Scientist: Our target is a GNAT-family acetyltransferase from Catonella, possibly just one domain of it: MGTFLSGIKQNLCSNSLVLIKPIEDETDLWYAVEECKITSEQMEYVNPASFSVGRAYLAPENNVPCVIYNNENKRVGFISFRKIVLNKKGFNWSFFIDKNYQNKGLGRATAECAIKTLQKLDSNMPIFLTTEQNNELAQRLYII

The starting binder is a nanobody, numbered sequentially along its chain: EVQLVESGGGLVQAGGSLRLSCVASGITDDLFLMAWYRQPPGNERDWVATIFDDTTYYADSVKGRFTVSRDNAKNTLYLQMNSLEPEDTATYYCWDVLNNIWGQGTLVTVSS

In silico complex, binder last:
Amino acid sequence: MGTFLSGIKQNLCSNSLVLIKPIEDETDLWYAVEECKITSEQMEYVNPASFSVGRAYLAPENNVPCVIYNNENKRVGFISFRKIVLNKKGFNWSFFIDKNYQNKGLGRATAECAIKTLQKLDSNMPIFLTTEQNNELAQRLYII
Amino acid sequence: EVQLVESGGGLVQAGGSLRLSCVASGITDDLFLMAWYRQPPGNERDWVATIFDDTTYYADSVKGRFTVSRDNAKNTLYLQMNSLEPEDTATYYCWDVLNNIWGQGTLVTVSS
């Protein structure tokens, strides 16, 4: 089965700081939706995890919500991988680190791991990085 | 909080060179994932280049002419622009992708 979820799982990387795991139980779901917090200012630039999980319910072939763990096996953040299939094909993500774990290199480590995962999945697909705050800022970064 | 300030723009003749600077202040992540964009007059903001760790990526329109670099000791991102053409005229912005912070921009005008 060549699902987006199975492709993500087969190509997930870890590094010395983080491990990314797809949400497959209620404990990780509860953490992502209810316990993982960011500042009010940061909420302006990222969708809540509940919205990303809702997208995965509506379109599981194109969305994989995950929990980020640190090297002490603590839940420290949320990331959702997205496959964009309309207009301009590519990968996207939305992620944030729990405010209690920020400024410890976890954002950088997550970005490294996520980019490598998506590149291993399909090296010919661009990775788009956007914000949801302003429609005029829907410009995207190509990494391929 | 990170703040970004671009500089180095100006008027230059076609075929000339400029180096833009983007100085980061506040707490940074070593400018790990940064990008340059440009906005030509009356147009949308276009991607120019990205630096991800030590790897650089360029739009086709600037490959071979533009080079991104950084100096972590100075918390500064650079864009070296060579062989400038009138279509390179734009306001150039740096973007810290992980912090979602943009600079104010610096205007580059390339005259024929």

How does it sit?

Colleague: Every structure and binding effect here is computed, not measured. The binder's Asp30 and Asp53 form salt bridges with target Arg108, while Phe32 and Phe52 lie against the same helix. Its Trp47, Thr50 and Tyr57 cover the target's C-terminal stretch, Leu141 to Ile144. In CDR3, Trp95, Leu98 and Asn100 reach target Tyr45, Phe95, Ala111 and Thr131.

Scientist: If we swap in p.Thr50Phe/p.Phe52Trp/p.Leu98Phe, does the binder hold on any differently?

Colleague: Yes, its predicted hold weakens. The original side chains meet target Leu141, Glu112 and Ile115, and Phe95 and Ala111, respectively. Enlarging them all may crowd the interface, but this candidate has no reliable pose to show that.

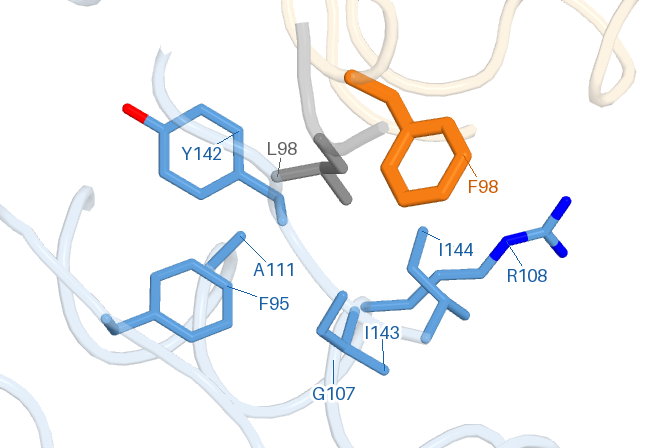
Position 98 in p.Leu98Phe near target Phe95, Arg108 and Ala111, with the old side chain gray, the new one orange and target residues blue. Dashes in these pictures mark polar contacts in a single prediction; the discussion ignores those that don't recur across predictions.

Scientist: Is p.Leu33Ser/p.Trp95Leu/p.Leu98Ser likely to gain or lose affinity?

Colleague: Likely to lose it. In the starting design, Leu33 grazes target Leu129 and Leu141, Trp95 rests on Thr131, and Leu98 on Phe95 and Ala111. The new placement is uncertain, though smaller side chains plausibly give up hydrophobic packing.

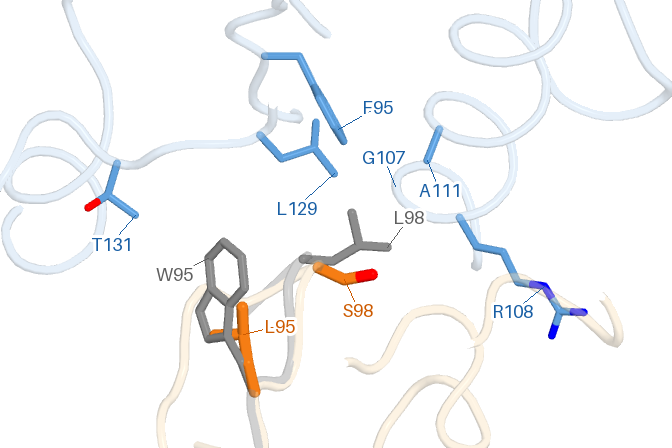
p.Leu98Ser and p.Trp95Leu, laid onto the earlier pose, near target Phe95, Ala111 and Thr131.

Scientist: Does p.Phe32Tyr/p.Leu98Phe/p.Asn100Asp improve recognition?

Colleague: No, predicted recognition worsens, and no dependable pose emerges. Phe32, against target Arg108 and Glu112, acquires a hydroxyl, and position 98 grows. Asp100 puts a charge where Asn100 meets target Tyr45 and Thr131, which could be costly to bury.

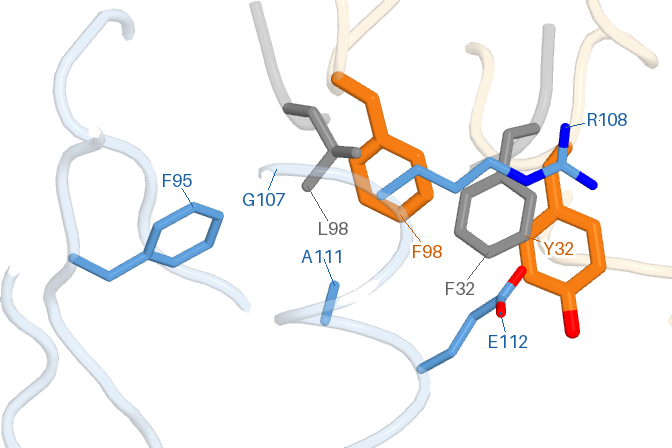
p.Leu98Phe and p.Phe32Tyr beside target Phe95, Arg108 and Glu112.

Scientist: Could p.Phe32Ile/p.Thr50Ser/p.Asp53Thr cost some grip?

Colleague: Yes, the modelled grip loosens. The candidate removes the ring against target Arg108, trims the side chain on Leu141, and drops Asp53's salt bridge along with its like-charge approach to Glu112. With the pose unresolved, the causes stay tangled.

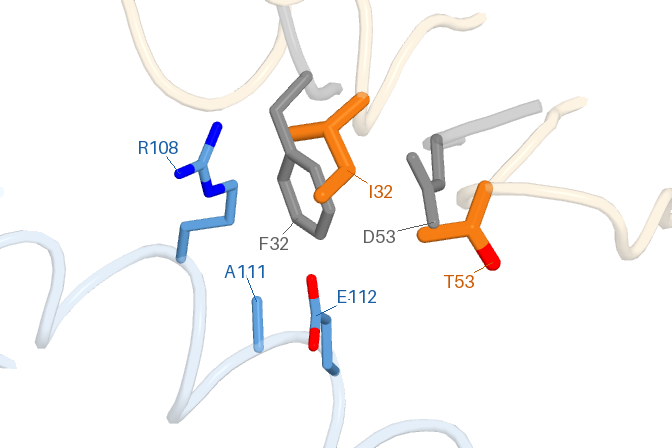
p.Phe32Ile and p.Asp53Thr near target Arg108 and Glu112.

Scientist: Does p.Phe52Trp/p.Leu98Phe/p.Asn100Ile cost us anything in binding?

Colleague: No, it brings a large predicted gain and becomes the best design so far. Trp52 keeps target Glu112 and Ile115 and adds Ala111 and Ile143. Phe98 extends from Phe95 and Ala111 to Gly107 and Arg108. Ile100 keeps Tyr45, trading Thr131 for Gln42 and Val46. The binder shifts, losing Asp30's salt bridge but easing Asp53 away from target Glu112.

Broader nonpolar packing probably helps. Trp52 and Phe98 also appear in the first candidate, alongside Phe50 and Asn100, so their value seems to depend on context.

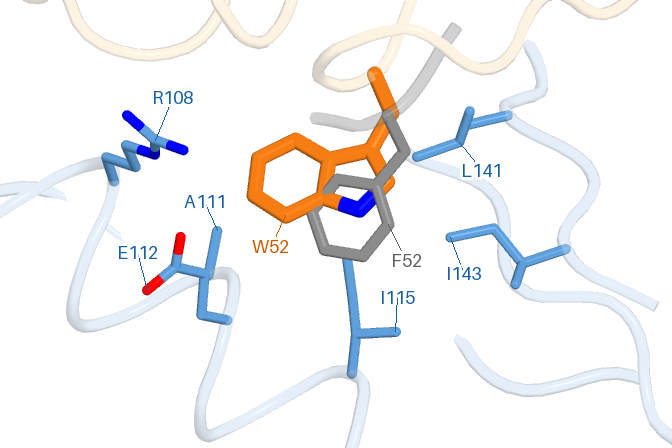
p.Phe52Trp among target Ala111, Glu112, Ile115 and Ile143.

Scientist: Does p.Ile27Leu/p.Asp53Ser/p.Ile100Ala bind better or worse than the best design so far?

Colleague: Much worse, by prediction, with no trustworthy pose. Ile27 contacts target Asn103, and Asp53 only brushes Arg108. Alanine probably cannot fill Ile100's place against Gln42, Tyr45 and Val46, though that loss isn't isolated.

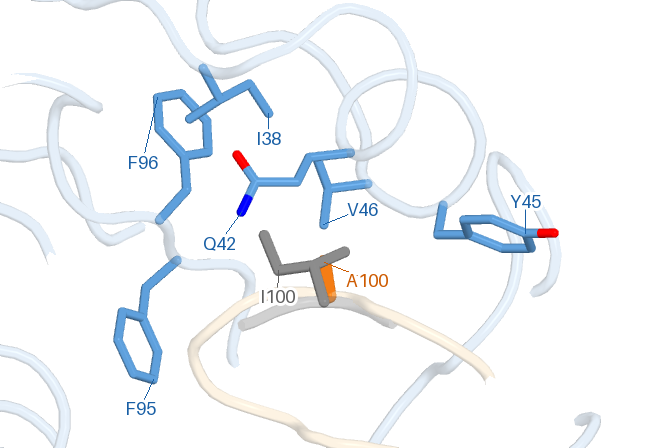
p.Ile100Ala facing target Gln42, Tyr45 and Val46.

Scientist: With p.Thr28Val/p.Leu33Gly/p.Thr50Phe, does the hold change?

Colleague: Yes, it is predicted to hold better, and we carry all three forward. Where Thr28 skims target Asn103, Val28 packs against Asn103 and Lys104 and makes a backbone hydrogen bond to Asn103. As the pose shifts, the binder's Val2 and Gly26 also engage that residue. Phe50 reaches target Leu129 and Thr131 in place of Leu141, while Gly33 gives up leucine's faint contacts. Removing that leucine may make room for the ring.

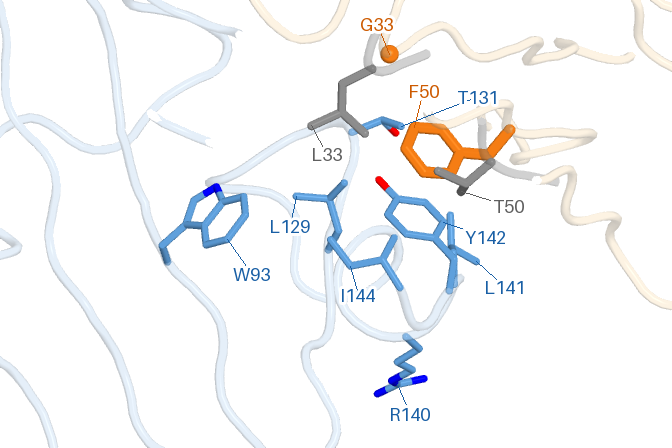
p.Thr50Phe and p.Leu33Gly near target Trp93, Leu129, Thr131 and Leu141.

Scientist: Should p.Ile27Gln/p.Phe32Tyr/p.Asn99Asp gain or lose affinity?

Colleague: It is expected to lose a great deal. Gln27 touches target Asn103 more fully than isoleucine does, Tyr32 stays on Arg108, and Asp99 retains the backbone bond to Gln42. However, the binder's Gly26 and Val28 lose their bonds to Asn103, suggesting that CDR1's anchorage suffers.

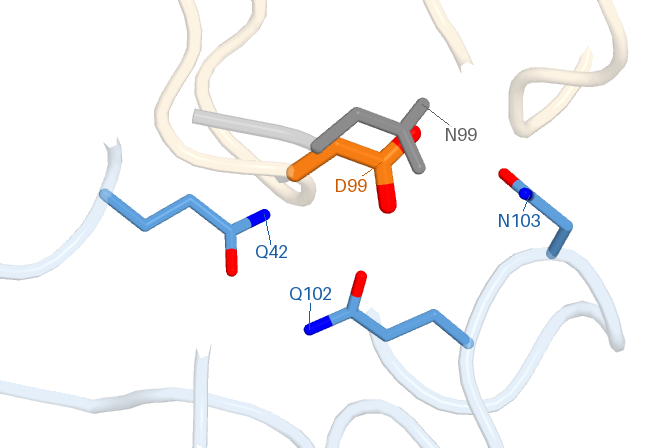
p.Asn99Asp near target Gln42 and Asn103.

Scientist: Does p.Asp29Arg/p.Phe98Trp/p.Asn99Leu confer better recognition?

Colleague: No, computed recognition falls sharply and the placement is unclear. Asp29 lies near target Arg108, so arginine might be repelled. Tryptophan may overfill Phe98's spot between Phe95 and the helix. Asn99 bonds to Gln42 through its backbone, which says little about leucine's effect.

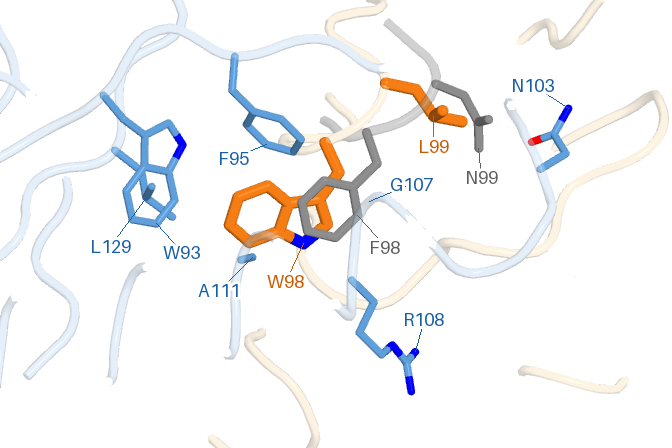
p.Phe98Trp and p.Asn99Leu around target Phe95, Asn103, Arg108 and Ala111.

Scientist: Might p.Phe32His/p.Phe98Val/p.Asn99Gln loosen the grip?

Colleague: Yes, the predicted grip is far looser. His32 adds a hydrogen bond to target Arg108, Gln99 adds one to Asn103, and Asp53 regains its salt bridge in a shifted pose. But Val98 keeps only target Gly107, losing Phe95, Arg108 and Ala111, and Gly26 and Val28 lose their bonds to Asn103. The new polar contacts apparently cannot compensate.

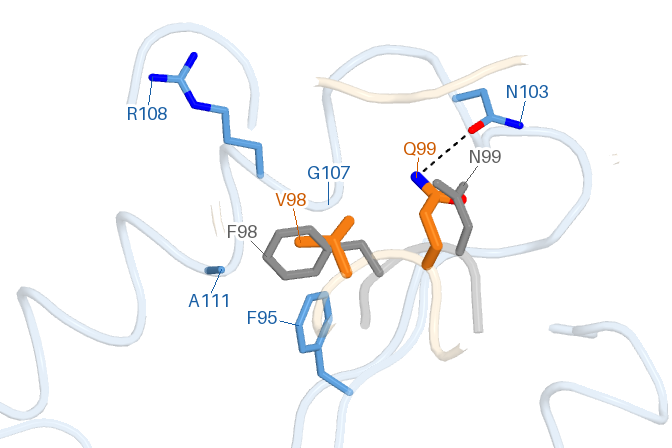
p.Phe98Val and p.Asn99Gln near target Phe95, Asn103, Gly107 and Ala111.

Scientist: Is there a binding cost to p.Asp29Trp/p.Phe50Val/p.Asn99Asp?

Colleague: Yes, a heavy predicted one, without a credible pose. Valine may fall short of Phe50's partners, target Leu129 and Thr131. Bulk at position 29, close to target Gly105, or charge at 99, beside Gln42, could also contribute.

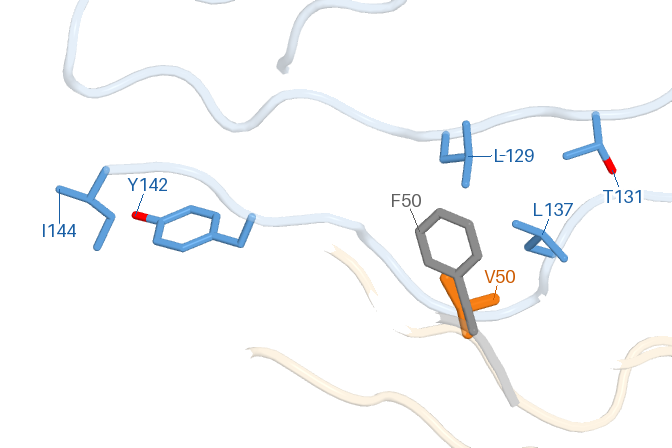
p.Phe50Val near target Leu129 and Thr131.

Scientist: Tell me whether p.Asp29Asn/p.Ala35Asp/p.Phe50Gln binds better or worse than the best design so far.

Colleague: Far worse in the prediction, again with no settled placement. Position 29 loses its charge near target Arg108, Asp35 brings one beside Thr131, and glutamine replaces the ring on Leu129. Polar groups probably suit that largely hydrophobic patch poorly.

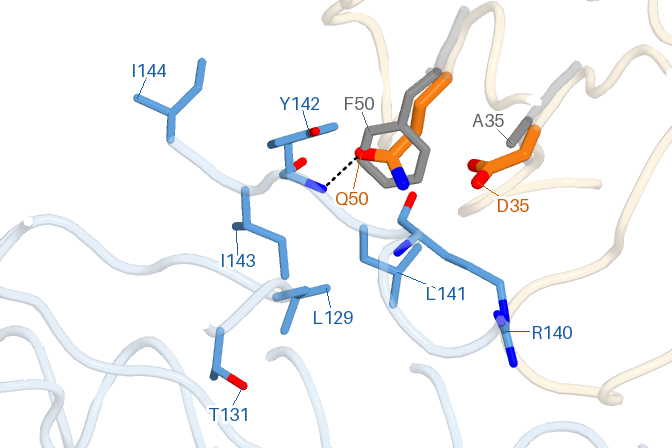
p.Phe50Gln and p.Ala35Asp near target Leu129, Thr131 and Leu141.

Scientist: If we swap in p.Phe50Tyr alone, is the hold any different?

Colleague: Yes, the modelled hold weakens. The ring keeps target Leu129 but exchanges Thr131 for Leu141, and the binder's Tyr57 moves off Ile143 and onto Leu141. The added hydroxyl may be awkward to accommodate among those leucines.

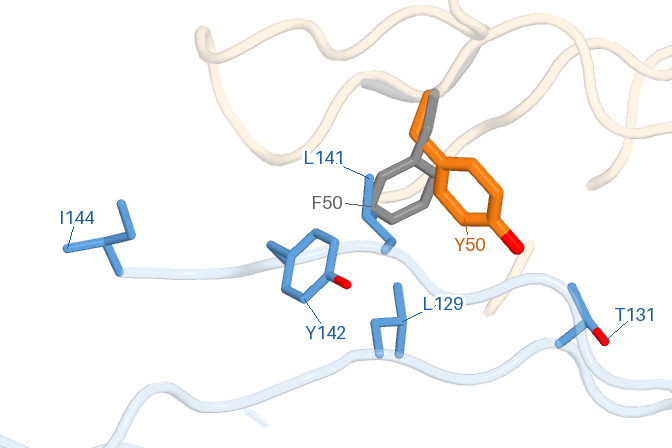
p.Phe50Tyr beside target Leu129, Thr131 and Leu141.

Scientist: Assess the likely affinity change for p.Ile27Thr/p.Phe50Tyr/p.Trp95Asn.

Colleague: A large loss is likely. Tyr50 behaves as before, and Thr27 loses a marginal contact with target Asn103. Asn95 abandons tryptophan's packing on Tyr45 and Thr131 and its bond to Thr131's backbone. Hydrogen bonds from Gly26 and Val28 to target Asn103, and from Trp102 to Tyr45, also vanish. Those further losses may explain the steeper drop.

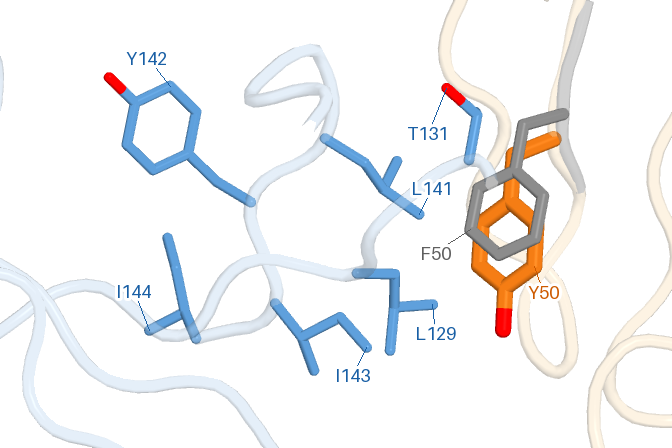
p.Phe50Tyr with target Leu129, Thr131, Leu141 and Ile143.

Scientist: Does p.Tyr57Thr improve recognition?

Colleague: Yes, predicted recognition improves, making this the best design so far. Tyr57 in CDR2 lies against target Tyr142, Ile143 and Ile144, whereas threonine makes no lasting contact. Framework Trp47 picks up target Gln139. Perhaps the smaller residue lets its neighbours settle, but the contacts don't fully explain the gain.

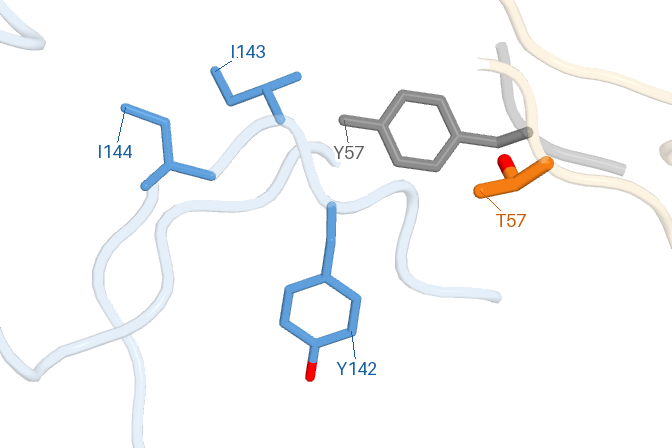
p.Tyr57Thr near target Tyr142, Ile143 and Ile144.

Scientist: Could p.Phe32Leu cost the binder some grip?

Colleague: Yes, the computed grip loosens greatly. Both side chains touch target Arg108, so the contacts alone don't account for it. A flat ring may stack against arginine's charged group in a way leucine cannot. Tyrosine and histidine have rings too, but appear only in weaker candidates with other substitutions.

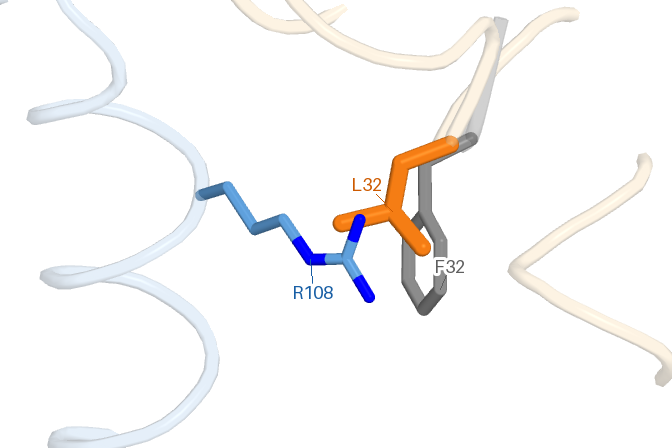
p.Phe32Leu against target Arg108.

Scientist: Which design comes out best overall?

Colleague: The one carrying p.Thr28Val/p.Leu33Gly/p.Thr50Phe/p.Phe52Trp/p.Tyr57Thr/p.Leu98Phe/p.Asn100Ile: EVQLVESGGGLVQAGGSLRLSCVASGIVDDLFGMAWYRQPPGNERDWVAFIWDDTTTYADSVKGRFTVSRDNAKNTLYLQMNSLEPEDTATYYCWDVFNIIWGQGTLVTVSS

It is predicted to bind far better than the start, although confidence in its interface is only moderate.

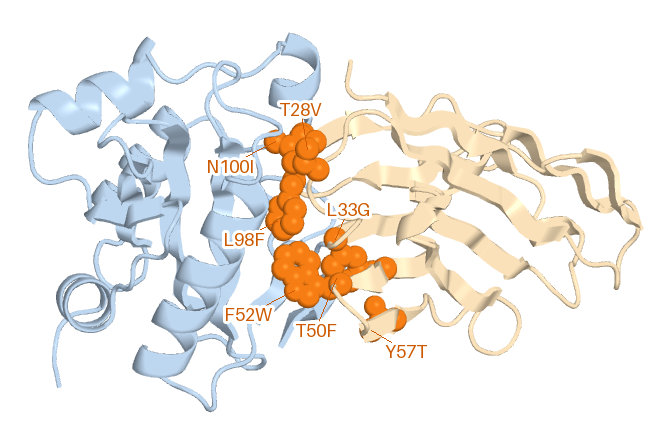
The whole final complex, target pale blue and binder pale orange, with side chains that differ from the start as orange spheres.

Scientist: So what does this target want from a binder?

Colleague: The predictions favor broad hydrophobic packing with polar anchors. That means the binder's Phe50 and Trp52 over target Leu129 and Ile143, Phe98 between target Phe95 and the Arg108 helix, and Trp95, Ile100 and Trp102 around target Tyr45. Target Arg108 pairs with the binder's Phe32 and a salt bridge from Asp30. The backbones of Gly26 and Val28 bond to target Asn103, and that of Asn99 to Gln42. Small residues suit binder positions 33 and 57.

The clearest things to avoid are leucine at 32 and tyrosine at 50, each tested alone. Less certainly, since they come from combined substitutions, the predictions disfavor shrinking 95, 98 or 100, putting polar groups on the target's Leu129 patch, and disturbing CDR1's contact with target Asn103.